Researcher: A loop leucine stands out on our target, a BRCT domain-containing protein, with the antibody Fv's light chain gathered around it. Numbering is sequential along each chain.

Target: MMFLSLTSQPPCEKLGELVQLCGGKVSKTLRQAKICIGKYKGKKQPEIQYLSEKWILDSITQHTICPFENYIFQQ

Starting Fv: VH: QVQLVQSGAEVKKPGASVKVSCKASGYLFTAYDIGWFRQAPGQGLEWIGDIDIYDGKPNYNEIFKGKATMTADTSTNTAYMELSSLRSEDTAVYYCSRTYFGLGSTYWGQGTLVTVSS VL: DIQMTQRPDSLSASVGDRVTMSCKSSQSLYSEEDGLNLVTWYQQKPGQPPKLLIYWASKRQSGVPDRFSGSGSGTDFTFTISSLQPEDIATYYCQNTLTDRPTFGQGTKVEIK

Modelled complex:
Amino acid sequence: MMFLSLTSQPPCEKLGELVQLCGGKVSKTLRQAKICIGKYKGKKQPEIQYLSEKWILDSITQHTICPFENYIFQQ
Amino acid sequence: QVQLVQSGAEVKKPGASVKVSCKASGYLFTAYDIGWFRQAPGQGLEWIGDIDIYDGKPNYNEIFKGKATMTADTSTNTAYMELSSLRSEDTAVYYCSRTYFGLGSTYWGQGTLVTVSS
Amino acid sequence: DIQMTQRPDSLSASVGDRVTMSCKSSQSLYSEEDGLNLVTWYQQKPGQPPKLLIYWASKRQSGVPDRFSGSGSGTDFTFTISSLQPEDIATYYCQNTLTDRPTFGQGTKVEIK
């Protein structure tokens, strides 16, 4: 279950379509998520992975779930 | 092209039910909510509820609980809203919309006039 | 539910005038998670469905002319038409998009003198 930042690029609506086409699930709230994609301005939660949009795009392109290390959102 | 096409106008007697359809095309239907709204003649917009198409779970405005029933059929990309026990004050144009949580409603159906008269 | 109160209920202005209207919410619409005020503004012309113009309090939807803008934070929001045009005759609505109960304001009707 992923939460997509409202300000994601590509736009969160389109990114959400891609996630669902690939069998992923998009949550409406961060509390329900294990992964947050895109810029996040709130207080980061220790149980949640904060990743760039590139993680989704590369995982789709490579037909695999990419490791998180190279996609950790440093903001 | 994103389109939401609603069923045609209805005339009903008090006490009857009506079911309005909203057929979606041009986008991944399960990736968005469908919102339902009404607008009585000369009045403002009133939110009825939203249905999460992914899991079929509706979320109703409290004043429409027991009055409205929202469903969806993902095999036909169609959302439905049924109103029961119609009264004359239910006369309104009813809209569906494609809704994304946190953004609002970017695409709207053309509206369905429901007239309730004796 | 969050109450959305718009003012004025109606206004009348000349072509070229700057038009301003307000929307006040009963609770803050600021999302700390997103860093955004989650308010959306719609235009509705007679006989038409609403059209989304502004989201996140101040972001213009694609294709919306520059004369339309929004501002504000917390509980107080403003929608502005910088130079009123004849085609802007409509009712304008604000909407809470912070919660899963997206209530509308009652609308502000804009007319040409």
């Amino acid at each position: 279950m992923m939460f997509l930042s409202l300000t994601s690029q590509p736009p969160c609506e389109k990114l959400g379509e891609l996630v669902q086409l690939c069998g992923g699930k998009v949550s409406k709230t961060l509390r329900q998520a294990k992964i947050c994609i895109g810029k996040y301005k709130g207080k980061k939660q220790p149980e949640i992975q904060y990743l760039s949009e590139k993680w989704i795009l590369d995982s789709i392109t490579q037909h695999t779930i990419c490791p998180f290390e190279n996609y950790i959102f440093q903001q | 092209q994103v389109q939401l096409v609603q069923s045609g106008a209805e005339v009903k007697k008090p006490g009857a039910s009506v079911k309005v359809s909203c057929k979606a095309s041009g986008y991944l239907f399960t990736a968005y909510d469908i919102g339902w709204f009404r607008q009585a003649p000369g009045q403002g917009l009133e939110w009825i509820g939203d249905i999460d198409i992914y899991d079929g779970k509706p979320n109703y405005n409290e004043i429409f609980k027991g009055k409205a029933t929202m469903t969806a059929d993902t095999s036909t990309n169609t959302a439905y809203m049924e109103l029961s026990s119609l009264r004359s004050e239910d006369t309104a144009v009813y809209y569906c919309s494609r809704t994304y949580f946190g953004l609002g409603s970017t695409y709207w159906g053309q509206g369905t006039l429901v007239t309730v008269s004796s | 539910d969050i109450q959305m109160t718009q003012r004025p209920d109606s206004l009348s202005a000349s072509v070229g005038d700057r038009v301003t209207m307000s929307c006040k919410s009963s609770q803050s619409l600021y999302s700390e998670e997103d860093g955004l005020n989650l308010v959306t503004w719609y235009q509705q012309k007679p006989g038409q469905p609403p059209k989304l113009l502004i989201y996140w309090a101040s972001k213009r939807q694609s294709g919306v002319p520059d004369r339309f803008s929004g501002s504000g934070s917390g509980t107080d929001f403003t929608f502005t038409i910088s130079s009123l045009q004849p085609e802007d005759i409509a009712t304008y609505y604000c909407q809470n998009t912070l919660t899963d109960r997206p209530t509308f304001g009652q609308g502000t009707k804009v007319e040409i003198k």

Modeller: All structures and outcomes here are computed, with no measurements behind them. That leucine, target L6, meets light-chain D34, L36, L38 and W56. The heavy chain covers the target helix bearing E13, E17 and Q20. Heavy-chain R98 forms a salt bridge with target E13, as do heavy-chain D33 and D52 with target K28.

Researcher: Is heavy-chain L28W + light-chain D34Y better, worse or the same as the parent, our running best?

Modeller: Far worse, by prediction. Heavy-chain L28 lies against target E17 and L21, and light-chain D34 against target L6. With both enlarged, no reliable complex emerges, possibly through crowding.

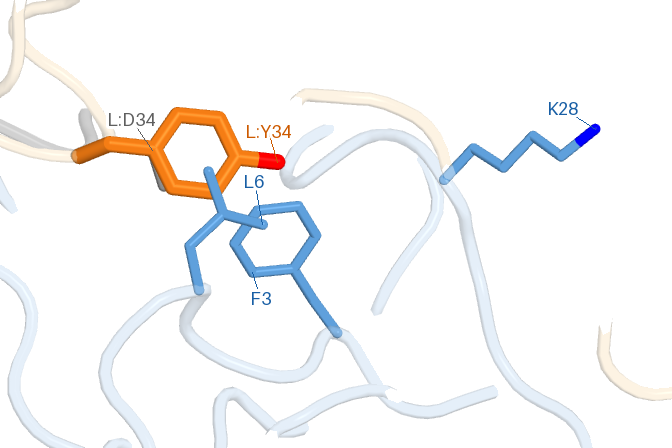
Light-chain D34Y near target F3, L6 and K28, with the old side chain gray, the new orange and the target blue. The close-ups each come from a single predicted structure, whose polar contacts are dashed; the text follows the consensus of the predictions, so the two can differ.

Researcher: How does heavy-chain F101Q + light-chain D34Q affect the bound state?

Modeller: It is greatly stabilised in the model, and this variant becomes the parent. Light-chain Q34 keeps its contact with target L6 and adds a hydrogen bond to that backbone, plausibly because an amide can donate where aspartate cannot. Heavy-chain Q101 largely gives up packing against target K28. Either substitution could be responsible.

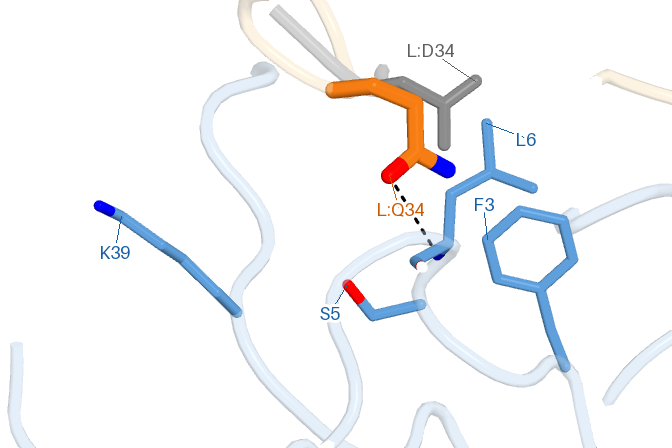
Light-chain D34Q near target F3, S5, L6 and K39.

Researcher: Does heavy-chain Y54H + G102R give the target a stronger partner?

Modeller: No, a much weaker one is predicted. Heavy-chain R102 gains contact with target L6, but the smaller H54 only grazes target Q20 and K25, and the salt bridge to target E13 disappears.

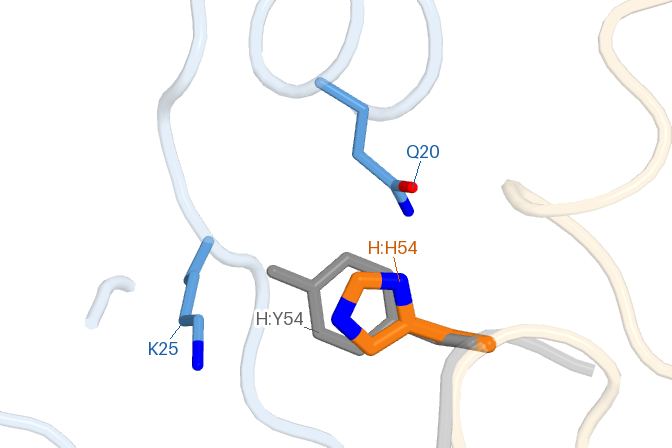
Heavy-chain Y54H beside target Q20 and K25.

Researcher: What does heavy-chain Y32I + Y100R do to affinity?

Modeller: It sharply reduces predicted affinity. Isoleucine loses tyrosine's packing and hydrogen bond with target E17. Arginine, despite its complementary charge, loses target E13 and retains only C12.

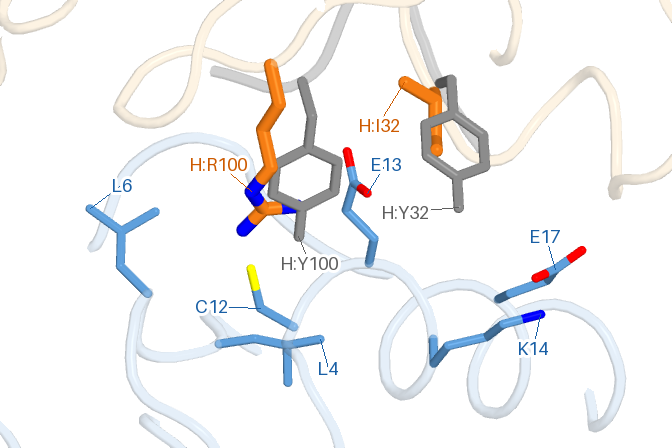
Heavy-chain Y32I + Y100R near target C12, E13 and E17.

Researcher: Rate light-chain L36Y + L38E for binding.

Modeller: Very harmful, the prediction suggests. Both leucines rest against target L6; the tyrosine shifts to target T7, while the glutamate scarcely reaches L6. A backbone hydrogen bond to target K41 also goes. Charge probably suits this greasy patch poorly.

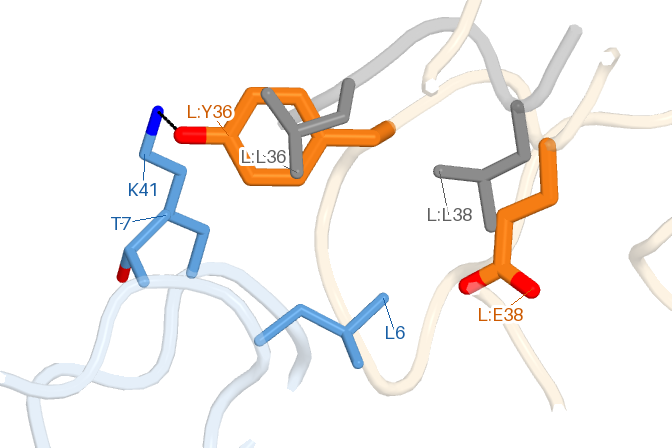
Light-chain L36Y + L38E near target L6, T7 and K41.

Researcher: How does heavy-chain Q101W + light-chain Q34N compare with the parent?

Modeller: It is predicted to be worse. Tryptophan restores packing against target K28, asparagine keeps both interactions with target L6, and heavy-chain Y100 gains a hydrogen bond to target C12. The contacts don't explain the decline.

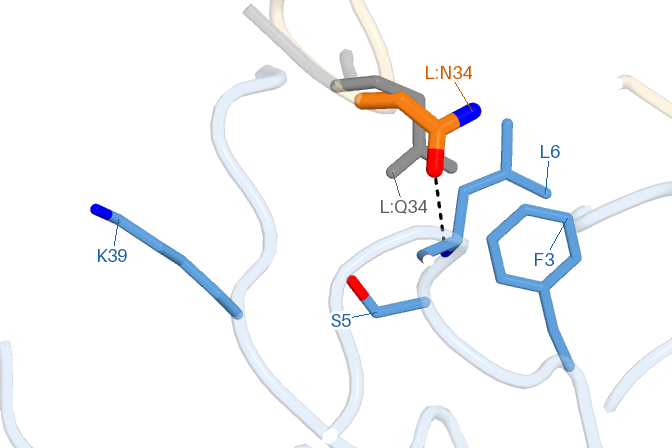
Light-chain Q34N near target S5 and L6.

Researcher: What is the impact of heavy-chain Y32E + L103P on the bound state?

Modeller: It is severely destabilised in the model, with no dependable arrangement. Both original residues touch target E13, and heavy-chain Y32 also bonds to target E17. Glutamate may repel those acids, while proline may distort CDR-H3.

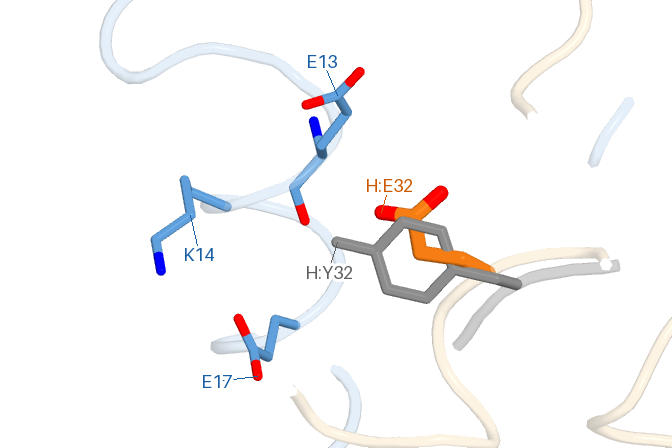
Heavy-chain Y32E near target E13, K14 and E17.

Researcher: Does light-chain Q34E + L38M make a stronger partner?

Modeller: No, a far weaker one is expected. Both positions still touch target L6, and glutamate hydrogen-bonds to target S5 and the L6 backbone. Contacts offer no explanation, though partly burying a charge may be costly.

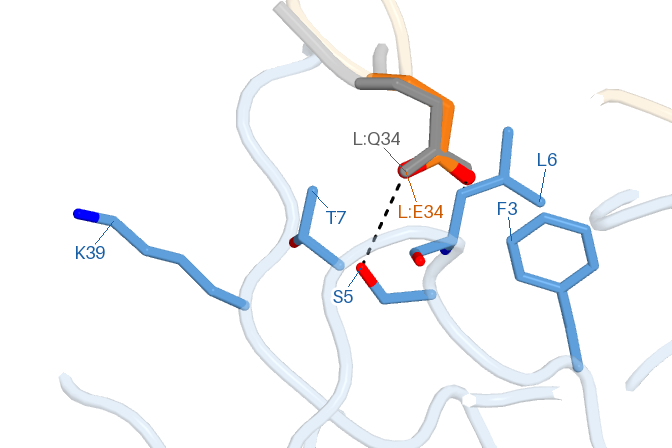
Light-chain Q34E near target S5, L6 and T7.

Researcher: What happens to affinity with heavy-chain A31S + light-chain G35Y?

Modeller: Computed affinity falls. Serine keeps alanine's contact with target E17, and tyrosine settles against target K41, which glycine hardly reaches. Nothing there accounts for the drop.

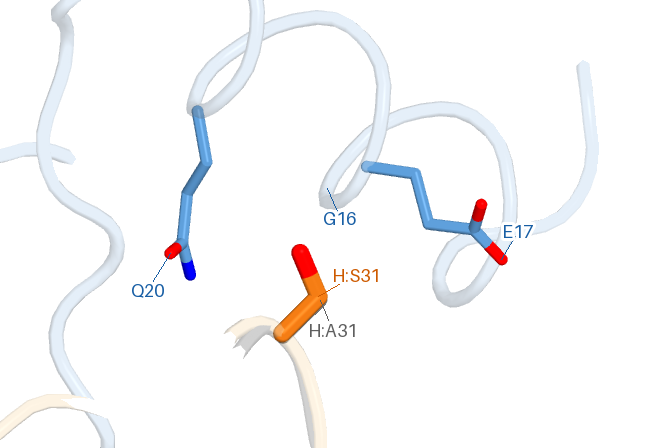
Heavy-chain A31S near target G16, E17 and Q20.

Researcher: How do you rate heavy-chain G102R + light-chain L36N?

Modeller: Most likely very harmful, and the model cannot place the antibody reliably. In the parent, the glycine skims target L6 and the leucine presses against it. Arginine might strain its loop, while asparagine removes hydrophobic surface.

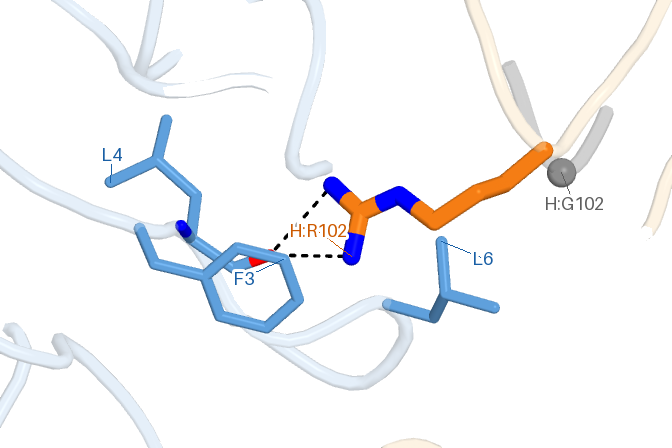
Heavy-chain G102R near target F3, L4 and L6.

Researcher: Is heavy-chain A31F better, worse or the same?

Modeller: Better, by prediction, so it joins the parent. Alanine touches only target E17, whereas phenylalanine spreads across target E13, G16, E17, Q20 and V26. The ring probably fills space over target G16, which has no side chain.

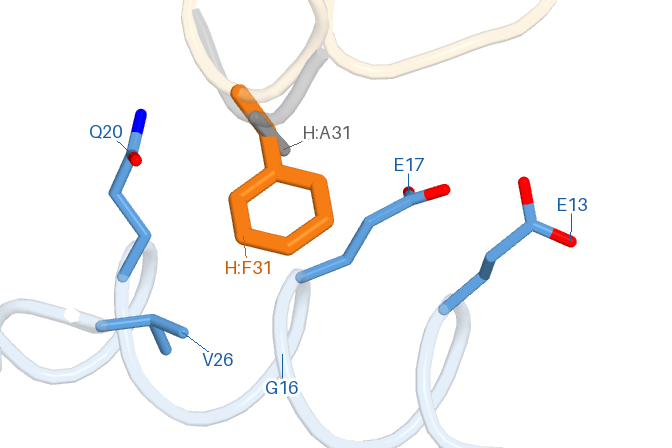
Heavy-chain A31F near target E13, G16, E17, Q20 and V26.

Researcher: How does light-chain E33N affect the bound state?

Modeller: The modelled state is essentially unaltered, and the parent stays. Asparagine adds a hydrogen bond to target Y40 while preserving the packing there and the bond to target K41. That bond joins backbones, which may explain the tolerance.

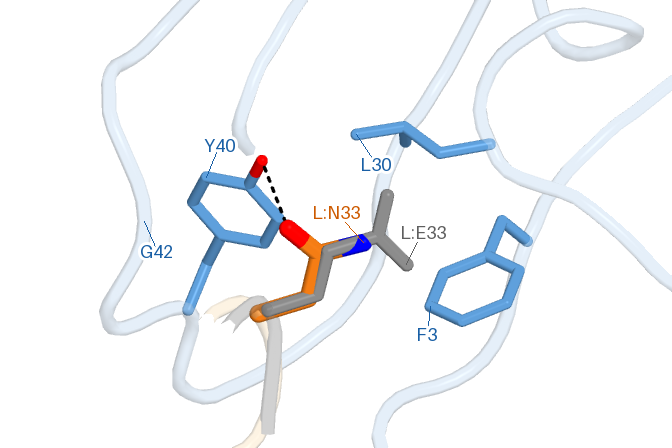
Light-chain E33N near target L30, Y40 and G42.

Researcher: Does heavy-chain T30F offer a stronger partner?

Modeller: No, a much weaker one, as modelled. Threonine hydrogen-bonds to target Q20, which the phenyl ring cannot do. Heavy-chain L28 and Y54 also lose contact with that glutamine, suggesting wider disruption.

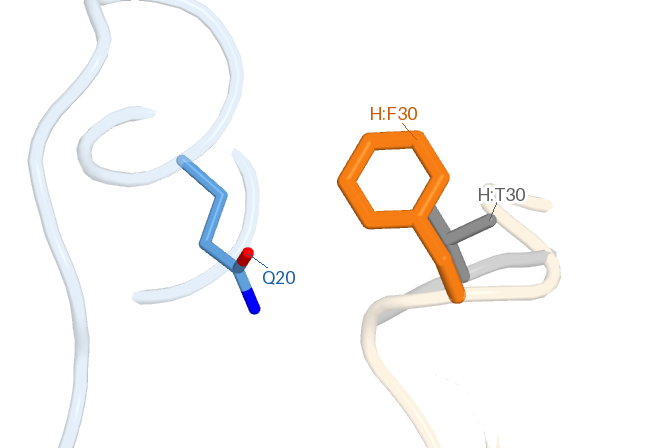
Heavy-chain T30F beside target Q20.

Researcher: What does heavy-chain F31Y + light-chain E33W do to affinity?

Modeller: Predicted affinity drops steeply, and no trustworthy complex forms. The added hydroxyl may not fit where phenylalanine meets the target helix, or tryptophan may upset glutamate's former contacts with target Y40 and K41.

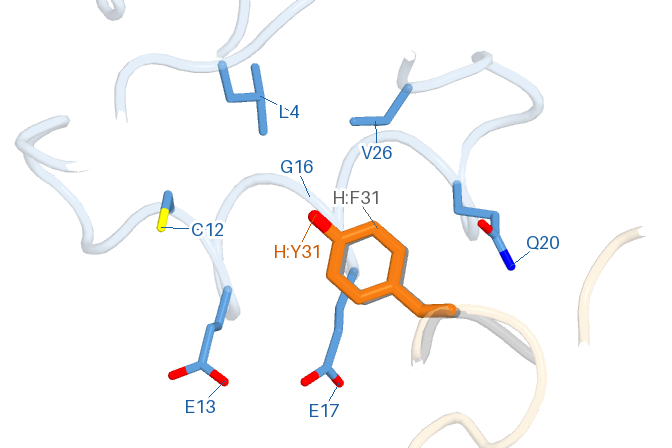
Heavy-chain F31Y near target C12, G16 and V26.

Researcher: Rate heavy-chain F31R + D52R.

Modeller: Very harmful in the prediction, which finds no credible docking. One arginine replaces the ring lying on the target helix. The other reverses a charge paired with target K28, probably turning attraction into repulsion.

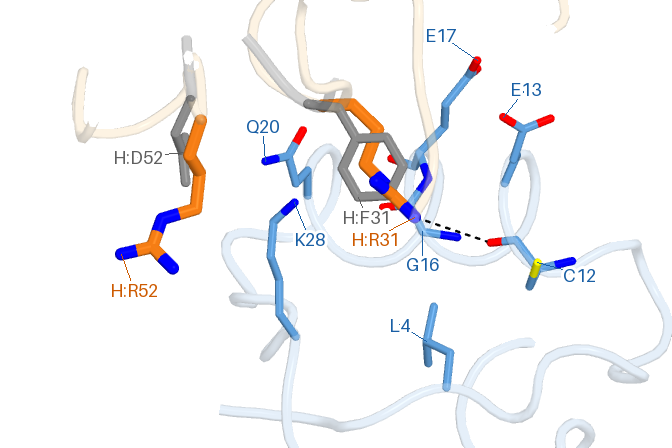
Heavy-chain F31R + D52R near target G16, E17, Q20 and K28.

Researcher: How does heavy-chain F31V compare with the parent?

Modeller: It is computed to be far worse. Valine retains target G16, E17 and Q20 but misses E13 and V26, and heavy-chain L28 loses target Q20. Hydrophobicity without the ring's reach seems insufficient.

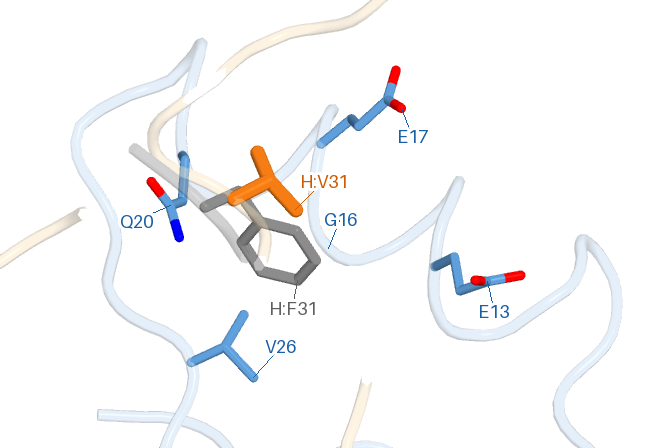
Heavy-chain F31V near target E13, G16, E17, Q20 and V26.

Researcher: How would you characterise the bound state with heavy-chain T99R + light-chain S31D?

Modeller: Stabilised, according to the model, and both substitutions enter the parent. Neither position steadily touches the target before or after. Elsewhere, the heavy-chain L28 backbone bonds to target E17, light-chain E33 reaches target L30, and light-chain Q34 bonds to target S5. The effect may be indirect, through loop shape.

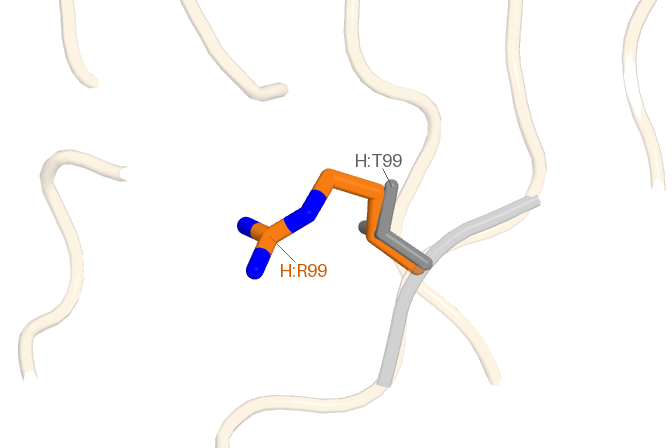
Heavy-chain T99R, with no target residue close enough to draw.

Researcher: Does heavy-chain L28Y + Q101Y give the target a stronger partner?

Modeller: No, a far weaker one is predicted. Heavy-chain Y28 still covers target E17, Q20 and L21 but loses the backbone hydrogen bond to E17. Heavy-chain Y101, like the glutamine, only brushes the target, apparently adding little.

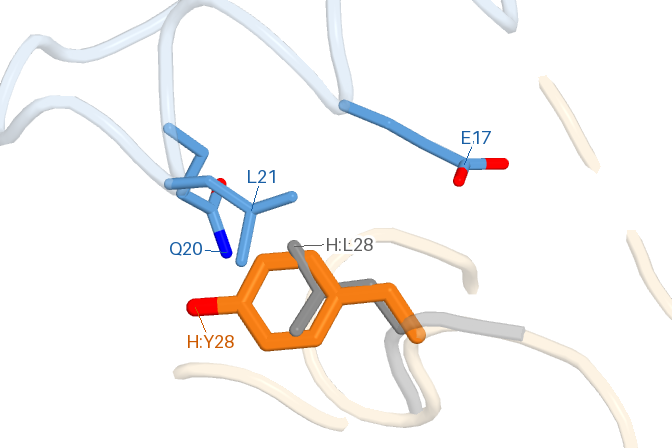
Heavy-chain L28Y near target E17, Q20 and L21.

Researcher: Which variant is best overall?

Modeller: Heavy-chain A31F + T99R + F101Q with light-chain S31D + D34Q. It is predicted to bind far better than the start, with a confidently modelled interface.

Final Fv: VH: QVQLVQSGAEVKKPGASVKVSCKASGYLFTFYDIGWFRQAPGQGLEWIGDIDIYDGKPNYNEIFKGKATMTADTSTNTAYMELSSLRSEDTAVYYCSRRYQGLGSTYWGQGTLVTVSS VL: DIQMTQRPDSLSASVGDRVTMSCKSSQSLYDEEQGLNLVTWYQQKPGQPPKLLIYWASKRQSGVPDRFSGSGSGTDFTFTISSLQPEDIATYYCQNTLTDRPTFGQGTKVEIK

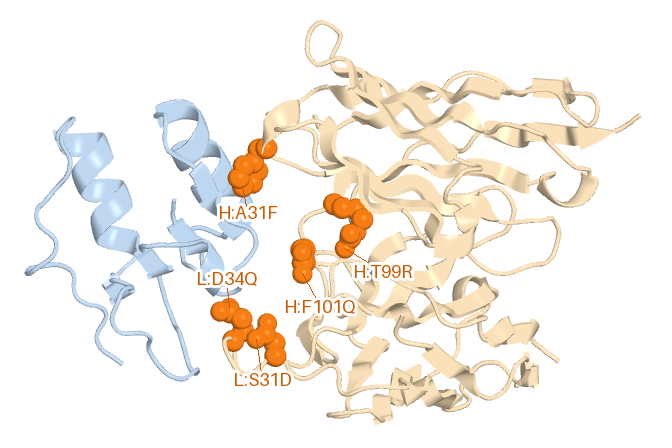
The final complex, with the target pale blue, the binder pale orange and side chains differing from the start as orange spheres.

Researcher: What does this target want from a binder?

Modeller: Along the target helix, the predictions favor phenylalanine at heavy-chain 31 and a small hydrogen-bonding residue at heavy-chain 30, both supported by single substitutions. The best variant also keeps heavy-chain L28 and tyrosines 32, 54 and 100 for packing, heavy-chain R98 opposite target E13, and heavy-chain D33 and D52 opposite target K28.

Around target L6, they favor hydrophobic light-chain L36, L38 and W56, plus neutral glutamine at light-chain 34. Light-chain 33 bonds through its backbone and accepts glutamate or asparagine.

They disfavor shrinking heavy-chain F31 to valine or putting phenylalanine at heavy-chain 30. Less certainly, since these substitutions come in pairs, they argue against aromatics at heavy-chain 28 or 101, replacing the contacting tyrosines, charges beside target L6, and like charges facing target E13, E17 or K28.